Engineer: The target is a Knr4/Smi1-like domain-containing protein from Acinetobacter.

Target sequence: MTLLKTHIEFRSDNFPPTSEEKEEWDRQIWGHTLAKYLSEELPKYGLNVSDFINEDWGYLIPLADEKFKGIWVGCNHYQEYENGFWVFIDPCRPIIKKGFFKKIDISEQLTFVADILNEILTSNPEIYAQHWWDEKDMKLIGE

Starting binder: DHRRRIRRAMEEYKDEFGLSDRHMEYAIRLYIEKRRDHDDEEILLALVREAFGIVYEAVERRRRRRR

Folding the sequences together gives this model.
């Protein structure tokens, strides 16, 4: 099984914090402009979305189609860079439980979402330094 | 609205445990998994502490093995 792409970091000057975000917190967690952008771009590639939601950890973008039920995209500012961002896909595991004794393999859906995110993020010339997290990144790499 | 308090706690634990931005994002990701189906502020605050603590211990364990 190929390593699933579920977390990507990148840089862009096009997603600054809103005035409201600047006013209310210490610049660790923002992403309204990015969430709005992704919500507008995803449907163009066949991933319908209903809304995006301001959560205590960032922004949540639920996928609306039944095929992707239970799968969503999250985003947040990545403080290492002033213009750094993280986008991730949840769930980030290929096998999930549905009900009491049933397991469902969602690796195809996760791969489809990742491929679309990659296309969106790499086709925009104002987005750069894209890096999908590898196995080492996912395991809380030591120094 | 508990968001502001949760966000402040995350920043405080990042500083307290000396976590890098990458480790903080992983801790946030772990918190997201743990908070699923909860919306009580005190429970969420406890889950923030738990998630950040787990990442802190993992970082400390790796640091000790490198010595």
């Amino acid at each position: 099984m190929t390593l699933l792409k579920t977390h990507i970091e990148f840089r862009s000057d096009n997603f600054p914090p809103t005035s409201e975000e600047k006013e209310e917190w210490d610049r660790q967690i923002w992403g309204h402009t990015l969430a709005k952008y992704l919500s507008e771009e995803l449907p163009k590639y066949g991933l319908n979305v209903s809304d995006f939601i301001n959560e205590d950890w960032g922004y949540l973008i639920p996928l609306a189609d039944e095929k992707f039920k239970g799968i969503w995209v999250g985003c947040n500012h990545y403080q290492e860079y002033e213009n750094g961002f993280w986008v991730f896909i949840d769930p980030c595991r290929p096998i999930i439980k549905k009900g009491f004794f049933k397991k469902i393999d969602i690796s195809e859906q996760l791969t489809f979402v990742a491929d679309i995110l990659n296309e969106i993020l790499t086709s925009n010339p104002e987005i750069y330094a894209q890096h999908w997290w590898d196995e080492k990144d996912m395991k809380l790499i030591g120094e | 609205d508990h968001r502001r308090r949760i966000r402040r706690a995350m920043e405080e634990y990042k500083d307290e445990f000396g976590l890098s931005d990458r480790h903080m994002e992983y801790a946030i990701r772990l918190y997201i998994e743990k908070r699923r189906d909860h919306d009580d502020e005190e429970i969420l605050l406890a889950l923030v502490r738990e998630a950040f603590g787990i990442v802190y211990e993992a970082v400390e364990r790796r640091r000790r093995r490198r010595r």

Analyst: All structures and binding outcomes here are computed predictions, not measurements.

Engineer: The first step is R3Y/I32G/R66Y. What happens?

Analyst: Predicted affinity falls sharply. In the starting binder, Arg3 on helix 1 hydrogen-bonds to target Asn54, Ile32 on helix 2 rests against target Trp57, Trp72 and Phe88, and Arg66 on helix 3 has no lasting contact. Glycine plausibly leaves that aromatic patch uncovered, but the variant cannot be placed reliably, so its contacts are unknown.

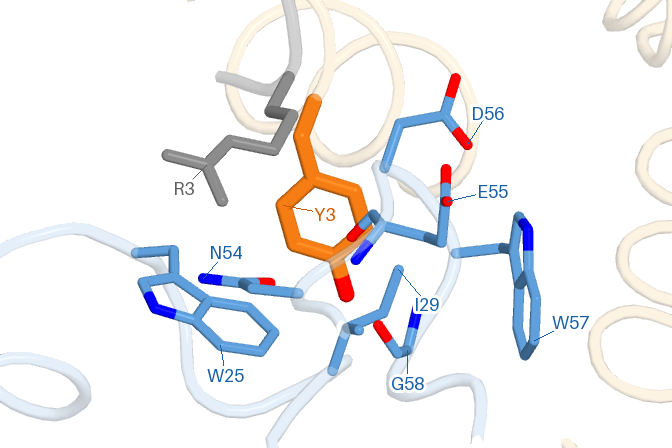
R3Y overlaid on the earlier pose near target Asn54, Glu55 and Asp56, with the old side chain gray, the new one orange and target residues blue. In every panel, a dashed line is a polar contact in that particular model; the description keeps to bonds found in a majority of the models.

Engineer: What about M10F, in helix 1?

Analyst: Predicted affinity rises, and this becomes the working design. Phenylalanine touches target Ile29 and Trp57 just as methionine does, so the larger, stiffer ring may simply fit that hydrophobic surface better.

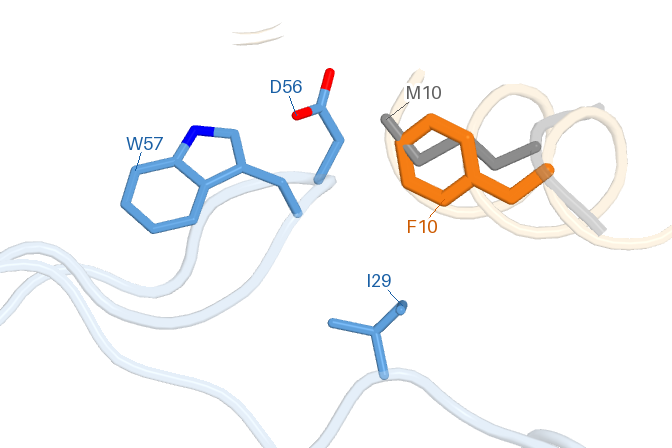
M10F beside target Ile29, Asp56 and Trp57.

Engineer: And D40N/A58E, in a loop and helix 3?

Analyst: The pair is inferior by the score. Binder position 40 makes no stable contact either way, while position 58 goes from grazing target Glu143 to grazing Lys139. Such marginal contacts do not explain the decline.

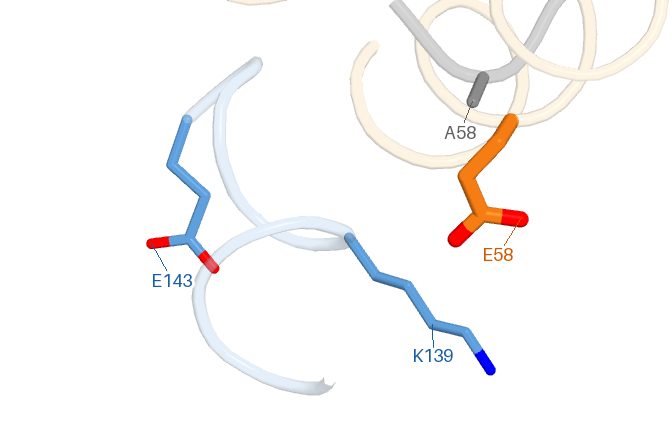
A58E near target Lys139 and Glu143.

Engineer: How does H23N/E25Q/A46Q fare?

Analyst: It is predicted to improve binding, and all three are kept. On helix 2, Gln25 retains glutamate's hydrogen bond to target Asn76 and contact with Tyr78, and also lies against Trp86 and Trp133. A neutral amide may suit these rings better than a charge, though this step cannot assign credit. Binder position 23 loses a faint touch on target Leu140, and position 46 on helix 3 stays out of the interface.

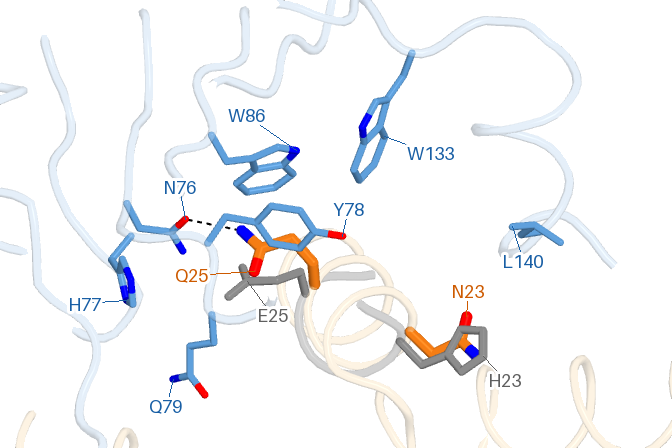
E25Q and H23N with target Asn76, Tyr78, Trp86, Trp133 and Leu140.

Engineer: What does R7H/M24T do?

Analyst: It is superior by the score, so both join the working design. On helix 1, the binder's new His7 gives up arginine's hydrogen bonds to target Asn54 and Glu55, keeps one to the Asp56 backbone, and picks up Trp25 alongside Ile29. On helix 2, Thr24 only brushes target Gln79, which methionine lies against. Ring packing may outweigh the lost bonds, but either substitution could be responsible.

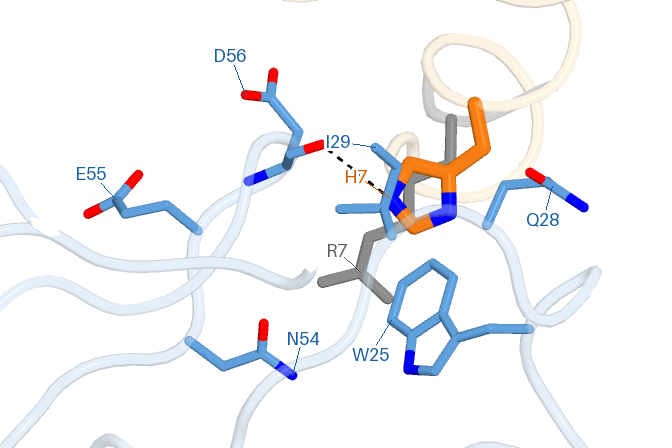
R7H among target Trp25, Ile29, Asn54, Glu55 and Asp56.

Engineer: Next is R3D/E11D/I28T.

Analyst: Predicted affinity falls. Asp3 loses arginine's hydrogen bond to target Asn54 and contacts with Trp25 and Glu55, and puts a negative charge beside Asp56. That repulsion may outweigh the new contacts, in which binder Asp11 bonds to the backbone of target Gln28 and binder Thr28 meets target Trp86.

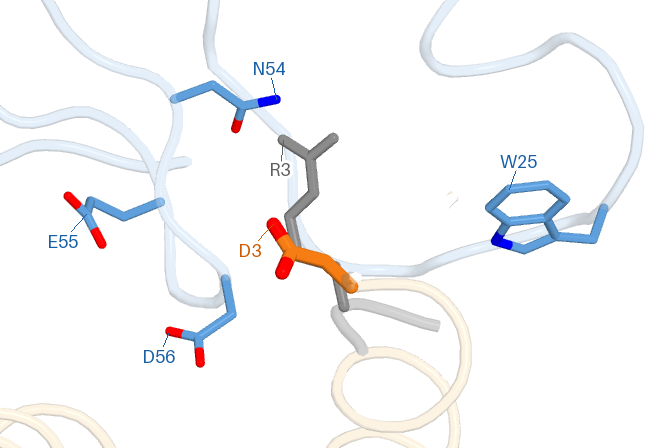
R3D with target Trp25, Asn54, Glu55 and Asp56.

Engineer: And I32S/R36F, both on helix 2?

Analyst: They are predicted to impair binding severely. Small, polar Ser32 still reaches target Trp57 but loses Trp86 and Phe88. Phe36 forfeits arginine's salt bridge to target Asp90 and finds no steady partner. Either loss could account for the drop.

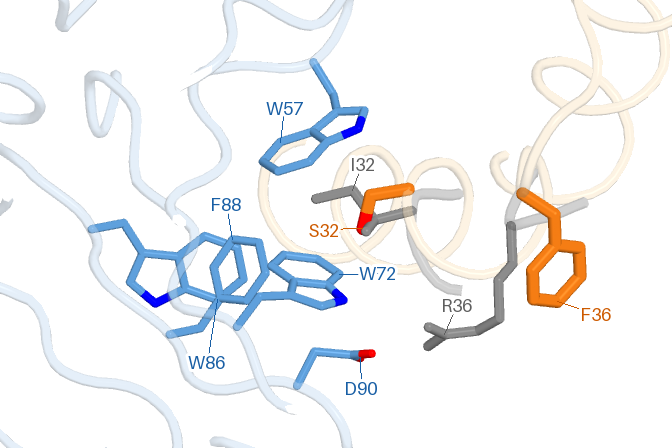
I32S and R36F with target Trp57, Trp86, Phe88 and Asp90.

Engineer: What comes of Y26V/R29Q/V59M?

Analyst: That variant is inferior by the score. On helix 2, Val26 keeps hydrophobic contacts but lacks tyrosine's hydrogen bond to target Asp137. Gln29 still bonds to the target's His7, but loses arginine's salt bridge to Asp90 and contact with Ile141. These losses seem likelier causes than Met59 on helix 3, which gives up only a glancing touch on target Leu140.

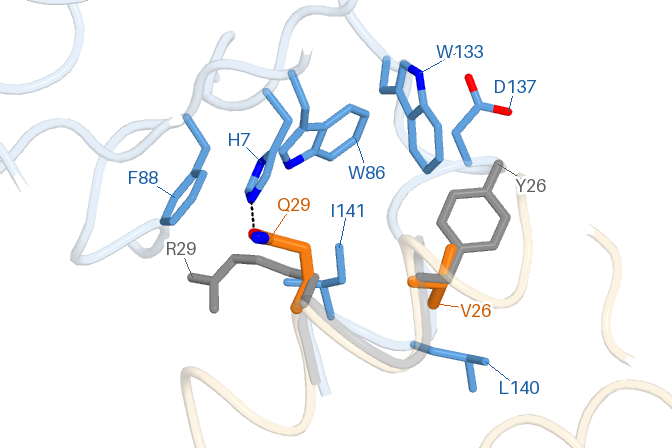
R29Q and Y26V with target His7, Trp86, Phe88, Asp137 and Ile141.

Engineer: What about Q25E alone, restoring the starting residue?

Analyst: Predicted affinity falls steeply. Glutamate keeps target Tyr78 but loses the Asn76 hydrogen bond and the packing against Trp86 and Trp133. This isolates the value of binder Gln25, probably because burying a charge among aromatic rings is costly.

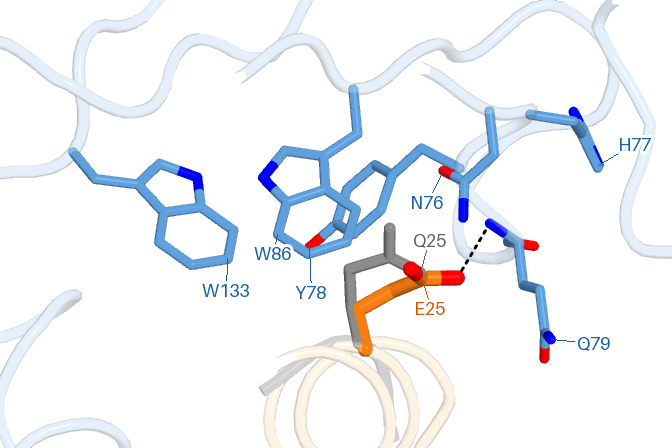
Q25E among target Asn76, Tyr78, Trp86 and Trp133.

Engineer: How about E11S/Y31E/E33Y?

Analyst: It is far inferior by the score, and no dependable bound structure emerges. In the working design, Glu11 on helix 1 touches target Gln28, while on helix 2 Tyr31 hydrogen-bonds to target Asp56 and Glu33 sits near target Asp90. An acid facing Asp56 could be repelled, but that is conjecture.

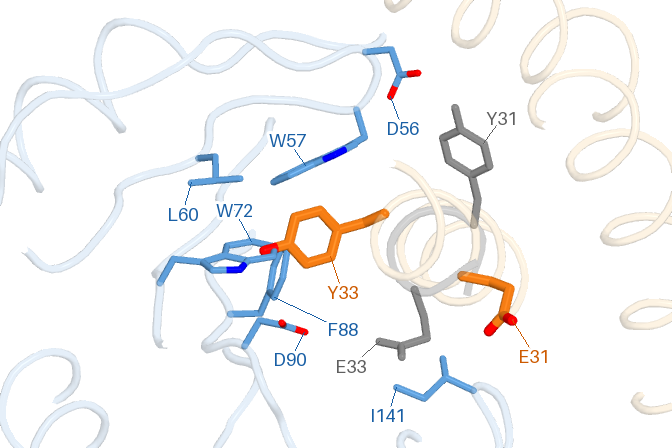
E33Y and Y31E overlaid on the earlier pose near target Asp56, Trp57, Phe88 and Asp90.

Engineer: And I28L/R65H?

Analyst: This step is predicted to impair binding. Leu28 on helix 2 settles against target Trp57, whereas isoleucine skims Ile29, Trp57, Asn76 and Gln79. Binder position 65 on helix 3 has no persistent contact before or after. The contacts offer no clear cause.

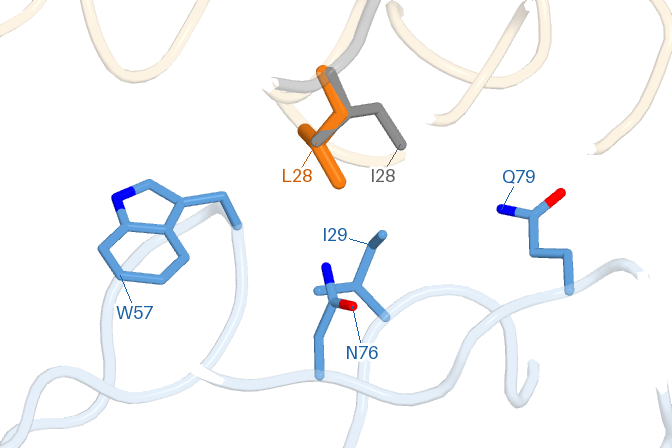
I28L near target Ile29, Trp57, Asn76 and Gln79.

Engineer: What does R22K do on helix 2?

Analyst: Predicted affinity is essentially unchanged, and the working design keeps arginine. Lysine holds the salt bridge to target Glu9, while those to Glu80 and Asp137 and the hydrogen bond to Tyr78 disappear. A positive charge near Glu9 may be enough.

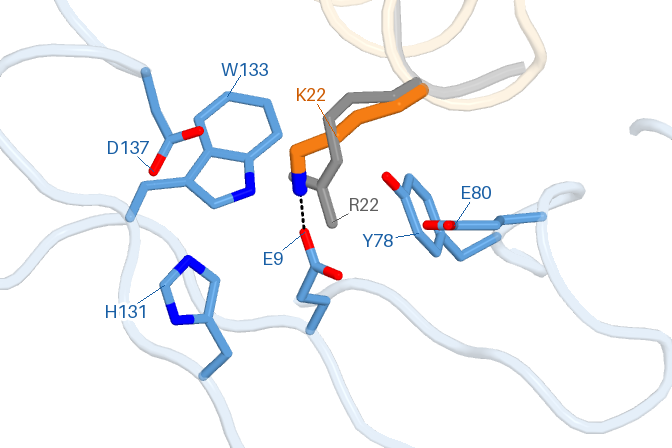
R22K with target Glu9, Tyr78, Glu80 and Asp137.

Engineer: And I32Y by itself?

Analyst: Predicted affinity falls a long way. Tyrosine keeps target Trp57 and Phe88 and adds a hydrogen bond to Asp90, but loses Trp86. Elsewhere, binder Tyr26 loses its bond to target Asp137. The bulky ring may shift helix 2 out of a fit that compact isoleucine allows.

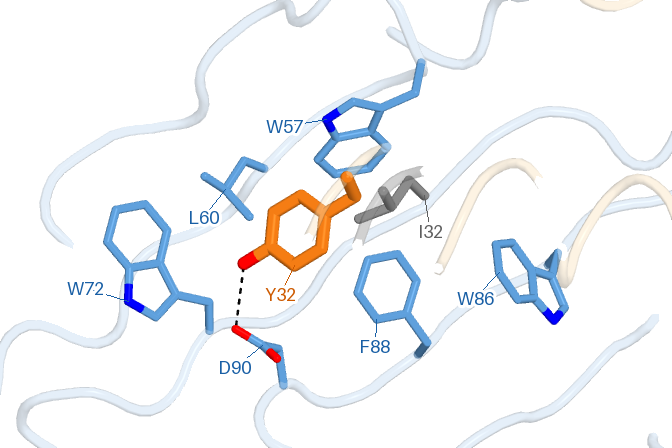
I32Y among target Trp57, Trp86, Phe88 and Asp90.

Engineer: What follows from R3S/R62Y?

Analyst: The pair is predicted to impair binding greatly. Ser3 touches only target Asp56, losing Trp25, Asn54 and Glu55. On helix 3, Tyr62 trades arginine's contact with target Leu140 for slight brushes with Gly142 and Glu143. Removing a long, positive side chain from the acidic loop is a plausible cause, though both substitutions may contribute.

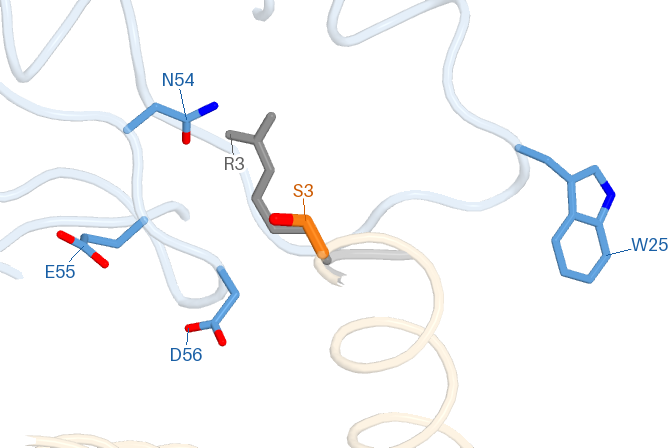
R3S with target Trp25, Asn54, Glu55 and Asp56.

Engineer: How does F10W/Y31F/R35K turn out?

Analyst: By the score it is greatly inferior. Trp10 touches target Trp57 as well as Ile29, and Lys35 on helix 2 preserves the salt bridges to target Glu55 and Asp56. Phe31 still lies against Asp56 but has no hydroxyl to bond with it. That missing bond may matter, as may tryptophan's bulk, but neither is isolated.

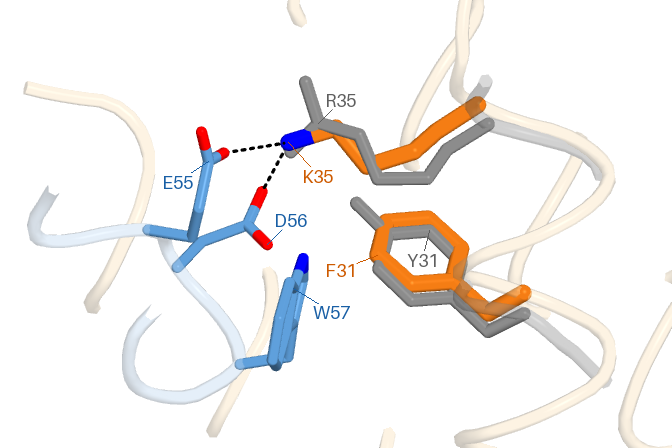
R35K and Y31F beside target Glu55, Asp56 and Trp57.

Engineer: And R3V/K14H, both on helix 1?

Analyst: Predicted affinity falls heavily. Of arginine's partners, Val3 retains only target Asp56, and His14 loses lysine's hydrogen bond to target Gln79. Both substitutions sacrifice reach and positive charge, which this acidic surface probably favors.

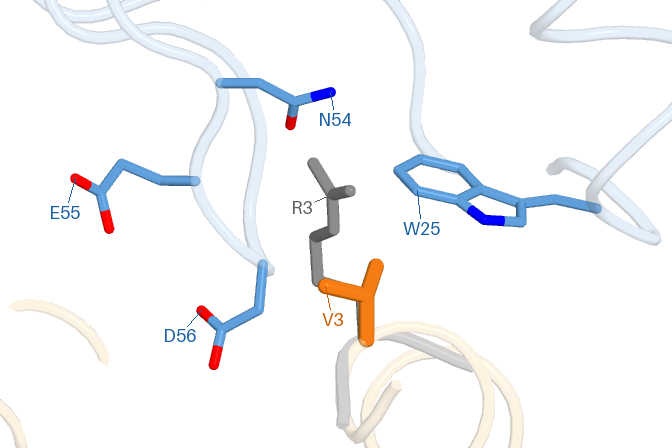
R3V with target Trp25, Asn54, Glu55 and Asp56.

Engineer: Which design is best overall?

Analyst: The working design carrying R7H/M10F/H23N/M24T/E25Q/A46Q, whose predicted affinity is far above the start's and whose interface is modelled with confidence.

Final sequence: DHRRRIHRAFEEYKDEFGLSDRNTQYAIRLYIEKRRDHDDEEILLQLVREAFGIVYEAVERRRRRRR

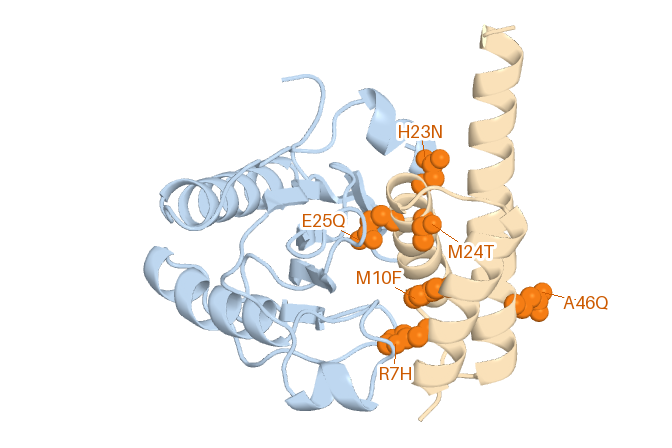
The final complex, with the target pale blue, the binder pale orange and side chains that differ from the start as orange spheres.

Engineer: What does this target want from a binder?

Analyst: The predictions favor an interface carried by helices 1 and 2. Single substitutions give the firmest lessons: phenylalanine at binder position 10 against target Ile29, neutral glutamine at 25 beside target Asn76 and its aromatic neighbors, and compact, hydrophobic isoleucine at 32 against target Trp57, Trp86 and Phe88. At 22, arginine or lysine serves.

Combined substitutions suggest, less firmly, keeping binder Arg3 and Tyr31 at the target's Asn54 to Asp56 loop, binder Arg29 and Arg36 at target Asp90, and binder Tyr26 at target Asp137. The predictions disfavor glutamate at 25 and tyrosine at 32, and probably also tiny residues at 32, short ones at 3, and acids facing target Asp56.